# Editing a nanobody against the seizure 6-like CUB domain

A phenylalanine on a strand, just past two loop asparagines, is the most distinctive residue of this site on the CUB domain of human seizure 6-like protein. The surrounding surface mixes aromatic, aliphatic and charged side chains.

Target sequence: CSVSFSNPEGYIDSSDYPLLPLNNFLECTYNVTVYTGYGVELQVKSVNLSDGELLSIRGVDGPTLTVLANQTLLVEGQVIRSPTNTISVYFRTFQDDGLGTFQLHYQAF

Starting nanobody: QLQLVESGGGLVQAGGSMRLSCAASRNIEDDSVGWHRQAPGKQRELVAKILEQYTYYADSVKGRFTISRDNTKNTVYLQMNSLKVEDTAVYYCAAIEAFSGEEYWGQGTQVTVSS

Predicted structure:
Amino acid sequence: CSVSFSNPEGYIDSSDYPLLPLNNFLECTYNVTVYTGYGVELQVKSVNLSDGELLSIRGVDGPTLTVLANQTLLVEGQVIRSPTNTISVYFRTFQDDGLGTFQLHYQAF
Amino acid sequence: QLQLVESGGGLVQAGGSMRLSCAASRNIEDDSVGWHRQAPGKQRELVAKILEQYTYYADSVKGRFTISRDNTKNTVYLQMNSLKVEDTAVYYCAAIEAFSGEEYWGQGTQVTVSS
């Protein structure tokens, strides 16, 4: 799935975008774009992933994606900041697990 | 760092077949690898992807295209059969690294289907 957010503040909640079983594995991208001239600040409100699931927070600068944090180091309360007005969240899970969840808050800063 | 090099593109008549290759500079067994295409004046679209034994195909190519991989050669293939003029596009290989989530793209290979 691919989801876009353009509000200057909001939540990315995995439960709001349930993955439909269209194939044997599922990938979702959540893209946040805020006002030109601002950065994006993202706070991890909760994260609970099964083994093998991937959650990656990536900064976007034109064609370049840079991983700012991922599932190996993400903890509740962590703050991640992108210097550009765009941040990209990538989630990978498997069809029959459905156990991984997360909630992220973002805002322009 | 991952380098992806596409090959196998070219000119083919409608109804024909062609196989694209995406050679990676390291082992990609655990990575999500996909083929995307972009026709002139259109947005780039996902065509097929593979992760471990799992595959996905866009509706427009189901039954005609097959994605596969050879982990001993670090290569992912796209077999394209029953080609149509509307399959004409630049085809890009892309991979998402398993542990980092970093995304890597090849430079693309042109596929032209003539009537």

All structures here are computed rather than measured, so every effect on binding is a prediction. Each round edits the parent sequence, meaning the best nanobody so far. Numbering is sequential along each chain, not by an antibody scheme, and residues belong to the binder unless marked as the target's.

## 1. Asp31 to Tyr

The predicted interaction with the target is essentially unaffected by Asp31 to Tyr. This CDR1 edit trades a small acid for an aromatic ring, but neither version has a reliable pose from which to read contacts. The starting nanobody remains the parent sequence.

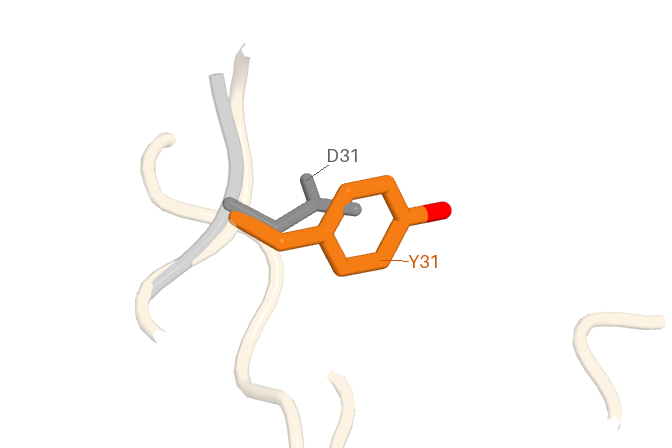
Asp31 to Tyr, with the old binder overlaid on the new pose; old side chains are gray, new ones orange and target residues blue, though none is close enough to appear here. Dashes in these pictures mark polar contacts in a single prediction; some don't hold up in repeat predictions, and the text doesn't count them.

## 2. Leu51 to Phe, Tyr54 to Gly, Glu102 to Phe

The edits are Leu51 to Phe and Tyr54 to Gly in CDR2, with Glu102 to Phe in CDR3. The modeled hold on the target is looser. Neither design docks convincingly, so contacts cannot explain the decline, and the edits are dropped.

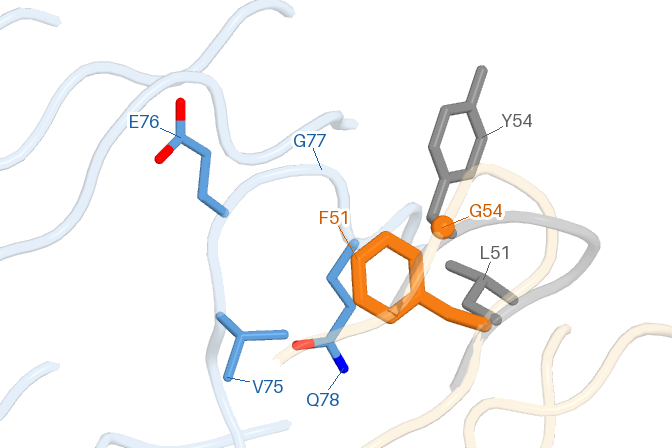
Leu51 to Phe and Tyr54 to Gly, overlaid in the new pose near target Val75, Glu76, Gly77 and Gln78.

## 3. Tyr56 to Asp, Phe99 to Tyr

The mutant combining Tyr56 to Asp and Phe99 to Tyr looks like an improvement in predicted binding. A credible pose appears, in which Asp56 in CDR2 grazes target Phe25 and Tyr99 in CDR3 makes a backbone hydrogen bond to target Gln71. This round cannot apportion the gain, and both edits enter the parent sequence.

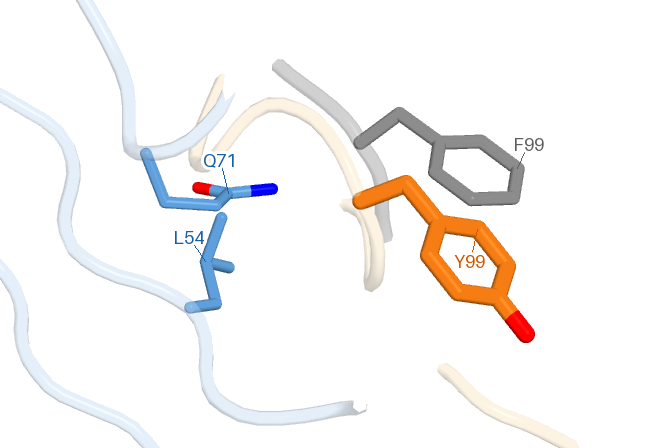
Phe99 to Tyr beside target Leu54 and Gln71.

## 4. Tyr54 to Ile

The Tyr54 to Ile variant is predicted to bind less strongly than the parent sequence. Tyr54 rests against target Phe25 and Leu26, whereas with isoleucine the pose becomes uncertain. A shorter, branched side chain probably cannot replace the broad face of a ring against the target phenylalanine. Tyr54 stays.

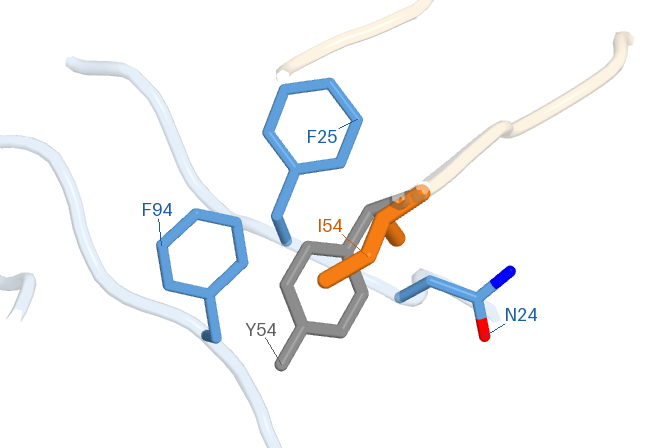
Tyr54 to Ile, overlaid in the new pose near target Asn24, Phe25 and Phe94.

## 5. Glu52 to Tyr, Ile96 to Thr, Glu102 to Arg

With Glu52 to Tyr, Ile96 to Thr and Glu102 to Arg, the computed interaction benefits. In CDR2, Tyr52 gives up the glutamate's salt bridge to target Arg92 but still lies against target Phe94, plausibly a good partner for a ring. In CDR3, Thr96 keeps the contact with target Tyr90 and adds target Glu27. Arg102 only skims target Arg58 and Leu65, whereas Glu102 leans on target Val67.

The pose also shifts. Tyr99 now meets target Leu54, and its backbone hydrogen bond moves from target Gln71 to target Ser56. That of Ser100 moves from target Ser56 to target Arg58, and Lys49 loses its salt bridge to target Glu27. The gain may reflect this realignment of CDR3 along a target strand, though no single edit can be credited. All three are carried forward.

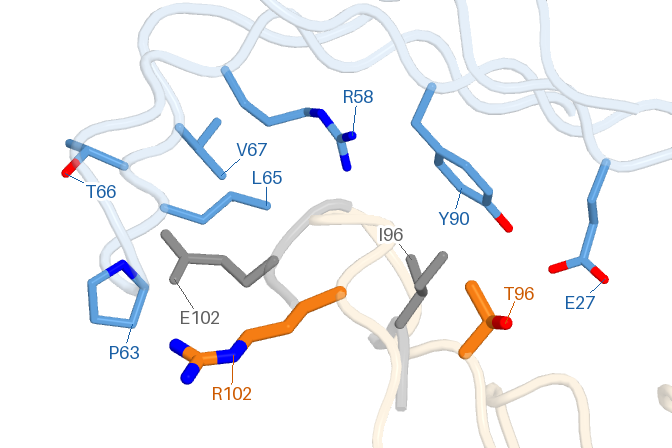
Ile96 to Thr and Glu102 to Arg among target Glu27, Arg58, Leu65, Val67 and Tyr90.

## 6. Ser32 to Arg, Ile50 to His, Tyr54 to Phe

The edits are Ser32 to Arg, Ile50 to His and Tyr54 to Phe, and the predicted hold is probably looser. In CDR1, Arg32 replaces the serine's hydrogen bond to target Glu27 with a salt bridge. In CDR2, His50 is as marginal to target Phe25 as isoleucine, Phe54 adds target Asn24, and Asp56 gains contact with target Phe25. These additions do not explain the likely loss. The parent sequence stands.

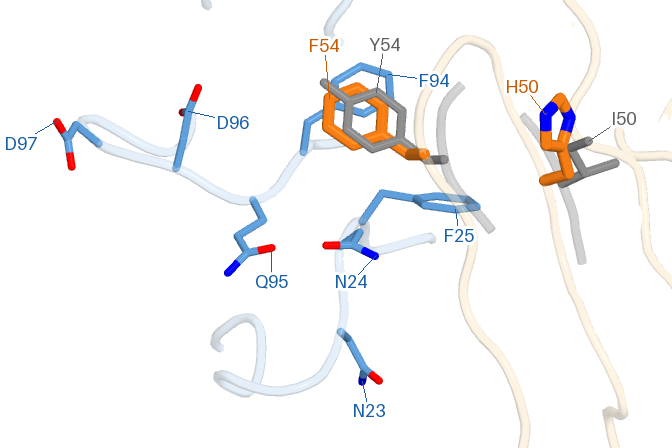
Tyr54 to Phe and Ile50 to His near target Asn23, Asn24, Phe25 and Phe94.

## 7. Asp30 to Trp, Asp56 to Phe

The mutant with Asp30 to Trp and Asp56 to Phe looks like a large step backward in modeled binding. In the parent sequence, Asp30 in CDR1 makes a backbone hydrogen bond to target Arg92, and Asp56 hydrogen-bonds to target Asn24. The mutant has no dependable pose, perhaps because a bulky ring fits poorly at one or both polar contacts. Neither edit is kept.

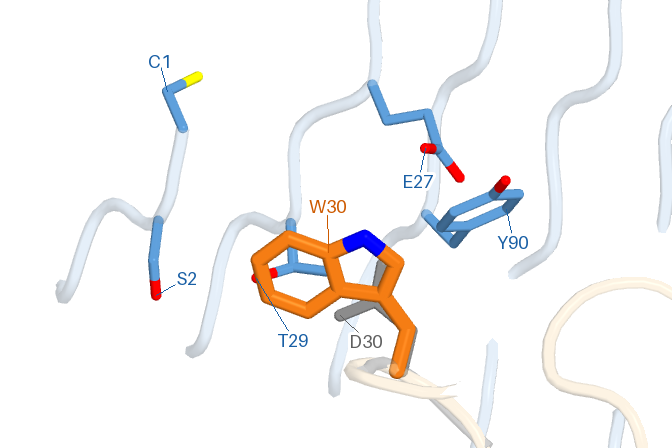
Asp30 to Trp, overlaid in the new pose near target Glu27, Thr29 and Tyr90.

## 8. Asp56 to Tyr, Ala98 to Glu, Ser100 to Asp

The variant carrying Asp56 to Tyr, Ala98 to Glu and Ser100 to Asp is expected to bind less strongly than the parent sequence. Tyr56 loses the hydrogen bond to target Asn24 and lies against target Asn23. In CDR3, Glu98 turns a faint contact with target Arg92 into a salt bridge, and Asp100 retains the backbone bond to target Arg58. Lys49 also pairs with target Glu27 again.

The lost hydrogen bond, or the cost of stripping water from new charges, may outweigh the salt bridges. The edits are discarded.

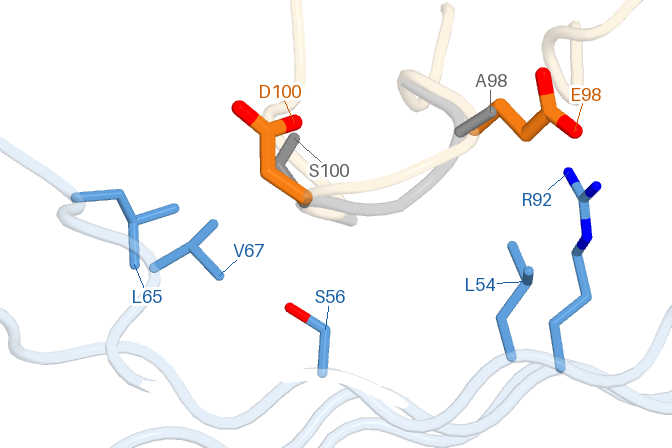
Ser100 to Asp and Ala98 to Glu with target Leu54, Ser56, Leu65, Val67 and Arg92.

## 9. Ser32 to Asn, Lys49 to Gly, Tyr54 to Met

With Ser32 to Asn, Lys49 to Gly and Tyr54 to Met, the predicted interaction suffers greatly. All three original residues touch target Phe25, and Lys49 also hydrogen-bonds to its backbone. The variant cannot be placed reliably, possibly because so much of the surface around that ring changes at once. The parent sequence is retained.

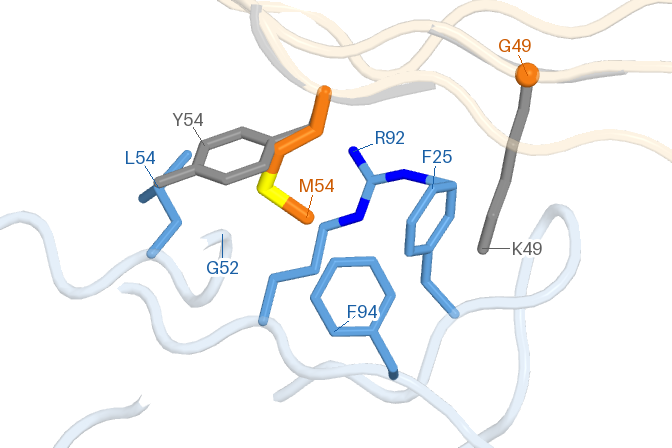
Tyr54 to Met and Lys49 to Gly, overlaid in the new pose near target Phe25, Arg92 and Phe94.

## 10. Ser32 to Tyr, Ala98 to Tyr, Arg102 to Asn

The edits are Ser32 to Tyr, Ala98 to Tyr and Arg102 to Asn. The computed hold is far looser. Ser32 sits against target Phe25 and Glu27, while Ala98 and Arg102 make only glancing contacts. No clear pose survives, and crowding by tyrosine at either small position is one possible cause. None of the edits is kept.

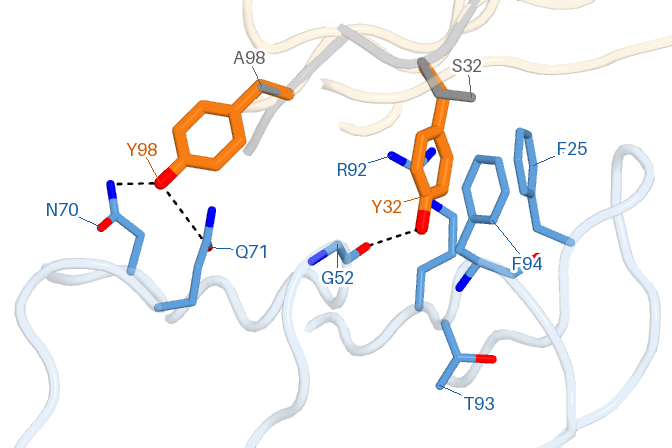
Ser32 to Tyr and Ala98 to Tyr, overlaid in the new pose near target Phe25, Gln71, Arg92 and Phe94.

## 11. Leu51 to Tyr

The Leu51 to Tyr mutant looks like a major setback for predicted binding. Leu51 nestles among target Phe25, Arg92 and Phe94, and this edit alone leaves the pose unresolved. The space seems to suit a compact hydrophobic side chain better than a longer ring with a polar tip. Leu51 stays.

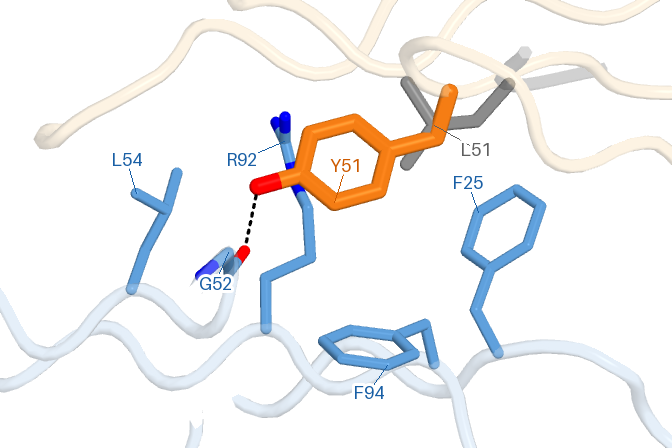
Leu51 to Tyr with target Phe25, Leu54, Arg92 and Phe94.

## 12. Ser32 to Val, Thr96 to Val, Tyr99 to Phe

The variant with Ser32 to Val, Thr96 to Val and Tyr99 to Phe is predicted to bind far less strongly than the parent sequence. Each edit removes a hydroxyl, and no trustworthy pose remains. Ser32 hydrogen-bonds to target Glu27 and Thr96 lies against it, so valines may leave that acid short of polar partners. The set is dropped.

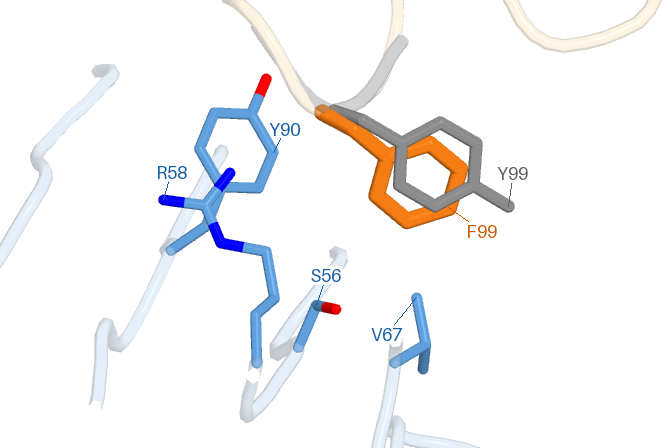
Tyr99 to Phe with target Ser56, Arg58, Val67 and Tyr90.

## 13. Tyr99 to Phe

With Tyr99 to Phe alone, the modeled interaction suffers. Phe99 preserves both the contact with target Leu54 and the backbone bond to target Ser56, and Arg102 gains a hydrogen bond to the backbone of target Pro63. The contacts therefore leave the preference for tyrosine unexplained. The loss is smaller than in round 12, suggesting that one or both valines add to the damage there. Tyr99 stays.

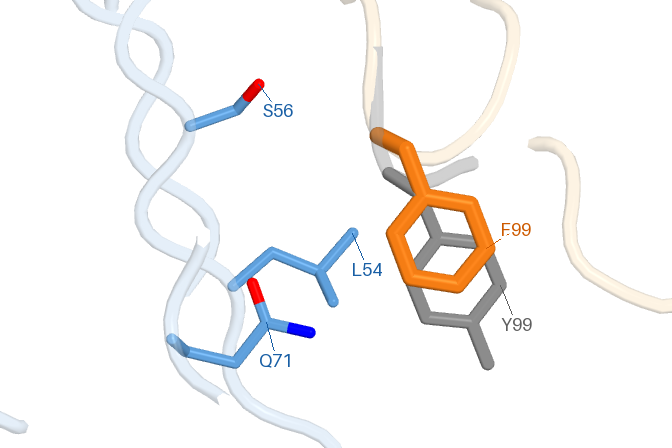
Tyr99 to Phe beside target Leu54, Ser56 and Gln71.

## 14. Tyr52 to Glu, Asp56 to Tyr, Thr96 to Ile

Tyr52 to Glu, Asp56 to Tyr and Thr96 to Ile restore three starting residues, and the expected hold is much looser. In the parent sequence these positions meet target Phe94, Asn24 and the Glu27–Tyr90 pair, respectively. The variant lacks a settled pose, so Tyr99 and Arg102 appear insufficient on the starting background. The reversions are discarded.

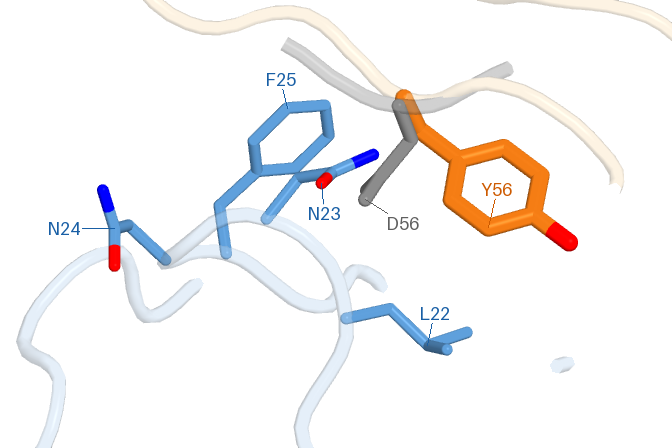
Asp56 to Tyr near target Leu22, Asn23, Asn24 and Phe25.

## 15. Asp56 to Gln

The Asp56 to Gln mutant looks like an improvement in computed binding. Whereas aspartate engages target Asn24, glutamine hydrogen-bonds to the backbone of target Phe25 and rests against that residue. Lys49 also regains its salt bridge to target Glu27. The longer, neutral amide probably reaches the backbone more easily, and removing an acid may free the lysine. Gln56 joins the parent sequence.

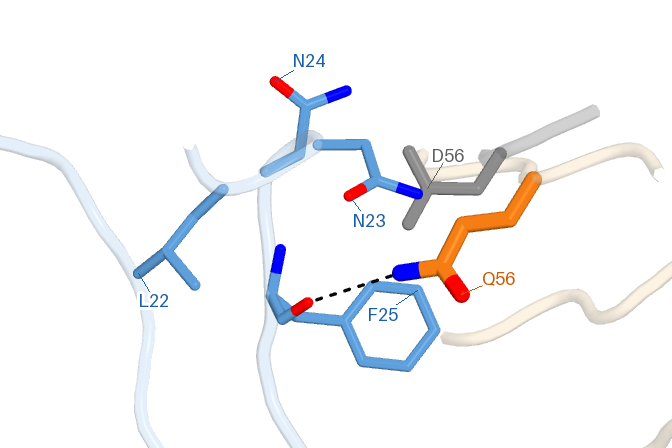
Asp56 to Gln near target Leu22, Asn23, Asn24 and Phe25.

## 16. Leu51 to Val, Tyr52 to Ile, Ala98 to Tyr

The variant with Leu51 to Val, Tyr52 to Ile and Ala98 to Tyr is predicted to bind much less strongly than the parent sequence. Two side chains that cover target Phe94 shrink, a small one near target Leu54 and Arg92 grows, and the pose becomes indeterminate. Lost packing, crowding or both could be responsible. The edits are not kept.

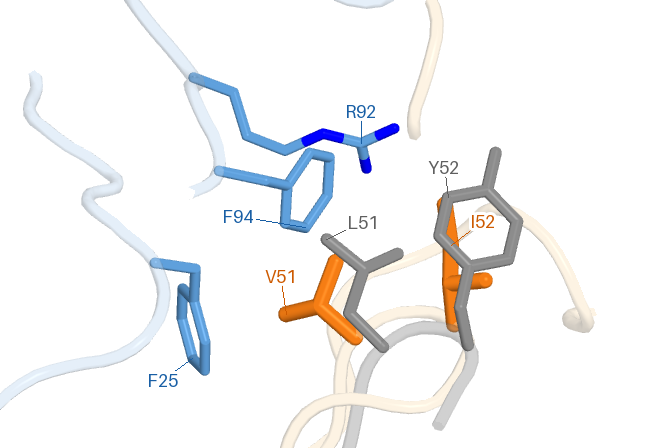
Leu51 to Val and Tyr52 to Ile with target Phe25, Arg92 and Phe94.

## 17. Gln56 to Lys, Ser100 to Asp

With Gln56 to Lys and Ser100 to Asp, the predicted interaction suffers badly. Lys56 keeps the glutamine's contacts, but the pose shifts. Asp100 meets target Val67, and its backbone bond moves from target Arg58 to target Ser56. That of Tyr99 moves to target Asn70, and Lys49 packs against target Glu27 instead of target Phe25. The slipped CDR3 alignment may be the cost, although Asp100 causes no such slip in round 8. The parent sequence stands.

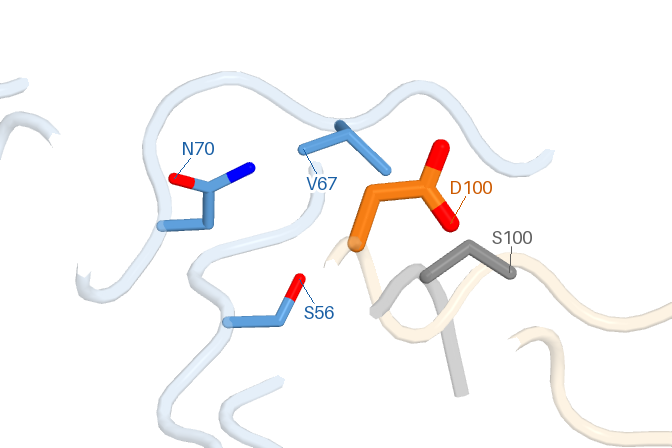
Ser100 to Asp with target Ser56, Val67 and Asn70.

## The best design

The best design comes from round 15: QLQLVESGGGLVQAGGSMRLSCAASRNIEDDSVGWHRQAPGKQRELVAKILYQYTQYADSVKGRFTISRDNTKNTVYLQMNSLKVEDTAVYYCAATEAYSGREYWGQGTQVTVSS

It carries Glu52 to Tyr, Tyr56 to Gln, Ile96 to Thr, Phe99 to Tyr and Glu102 to Arg. Its predicted binding is far better than that of the starting nanobody, and its interface is modeled with moderate confidence.

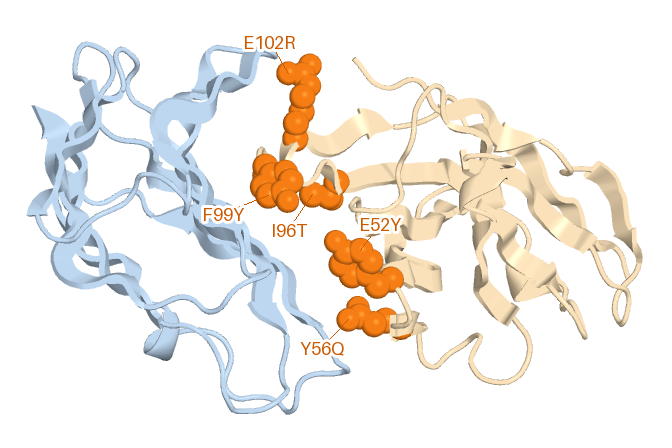
The final complex, with the target pale blue, the binder pale orange and side chains that differ from the start as orange spheres.

## What the target wants from a binder

The predictions favor a CDR2 that covers target Phe25 and Phe94, with leucine at 51 and tyrosines at 52 and 54. Single edits support Leu51 and Tyr54, while Tyr52 is tested only in combination. Around this hydrophobic patch they favor polar partners: neutral Gln56 for the backbone of target Phe25, and small Ser32 and positive Lys49 for target Glu27.

In CDR3, the favored arrangement sets Thr96 against target Tyr90 and Tyr99, hydroxyl included, against target Leu54. Backbone hydrogen bonds tie Tyr99 to target Ser56, and Ser100 and Gly101 to target Arg58. Another links Asp30 in CDR1 to target Arg92.

The predictions disfavor tyrosine at binder position 51, isoleucine at 54 and phenylalanine at 99. On the weaker evidence of combined edits, they also disfavor larger residues at 32 and 98, aromatic rings at 56 and aspartate at 100. An added salt bridge does not ensure better predicted binding at this site.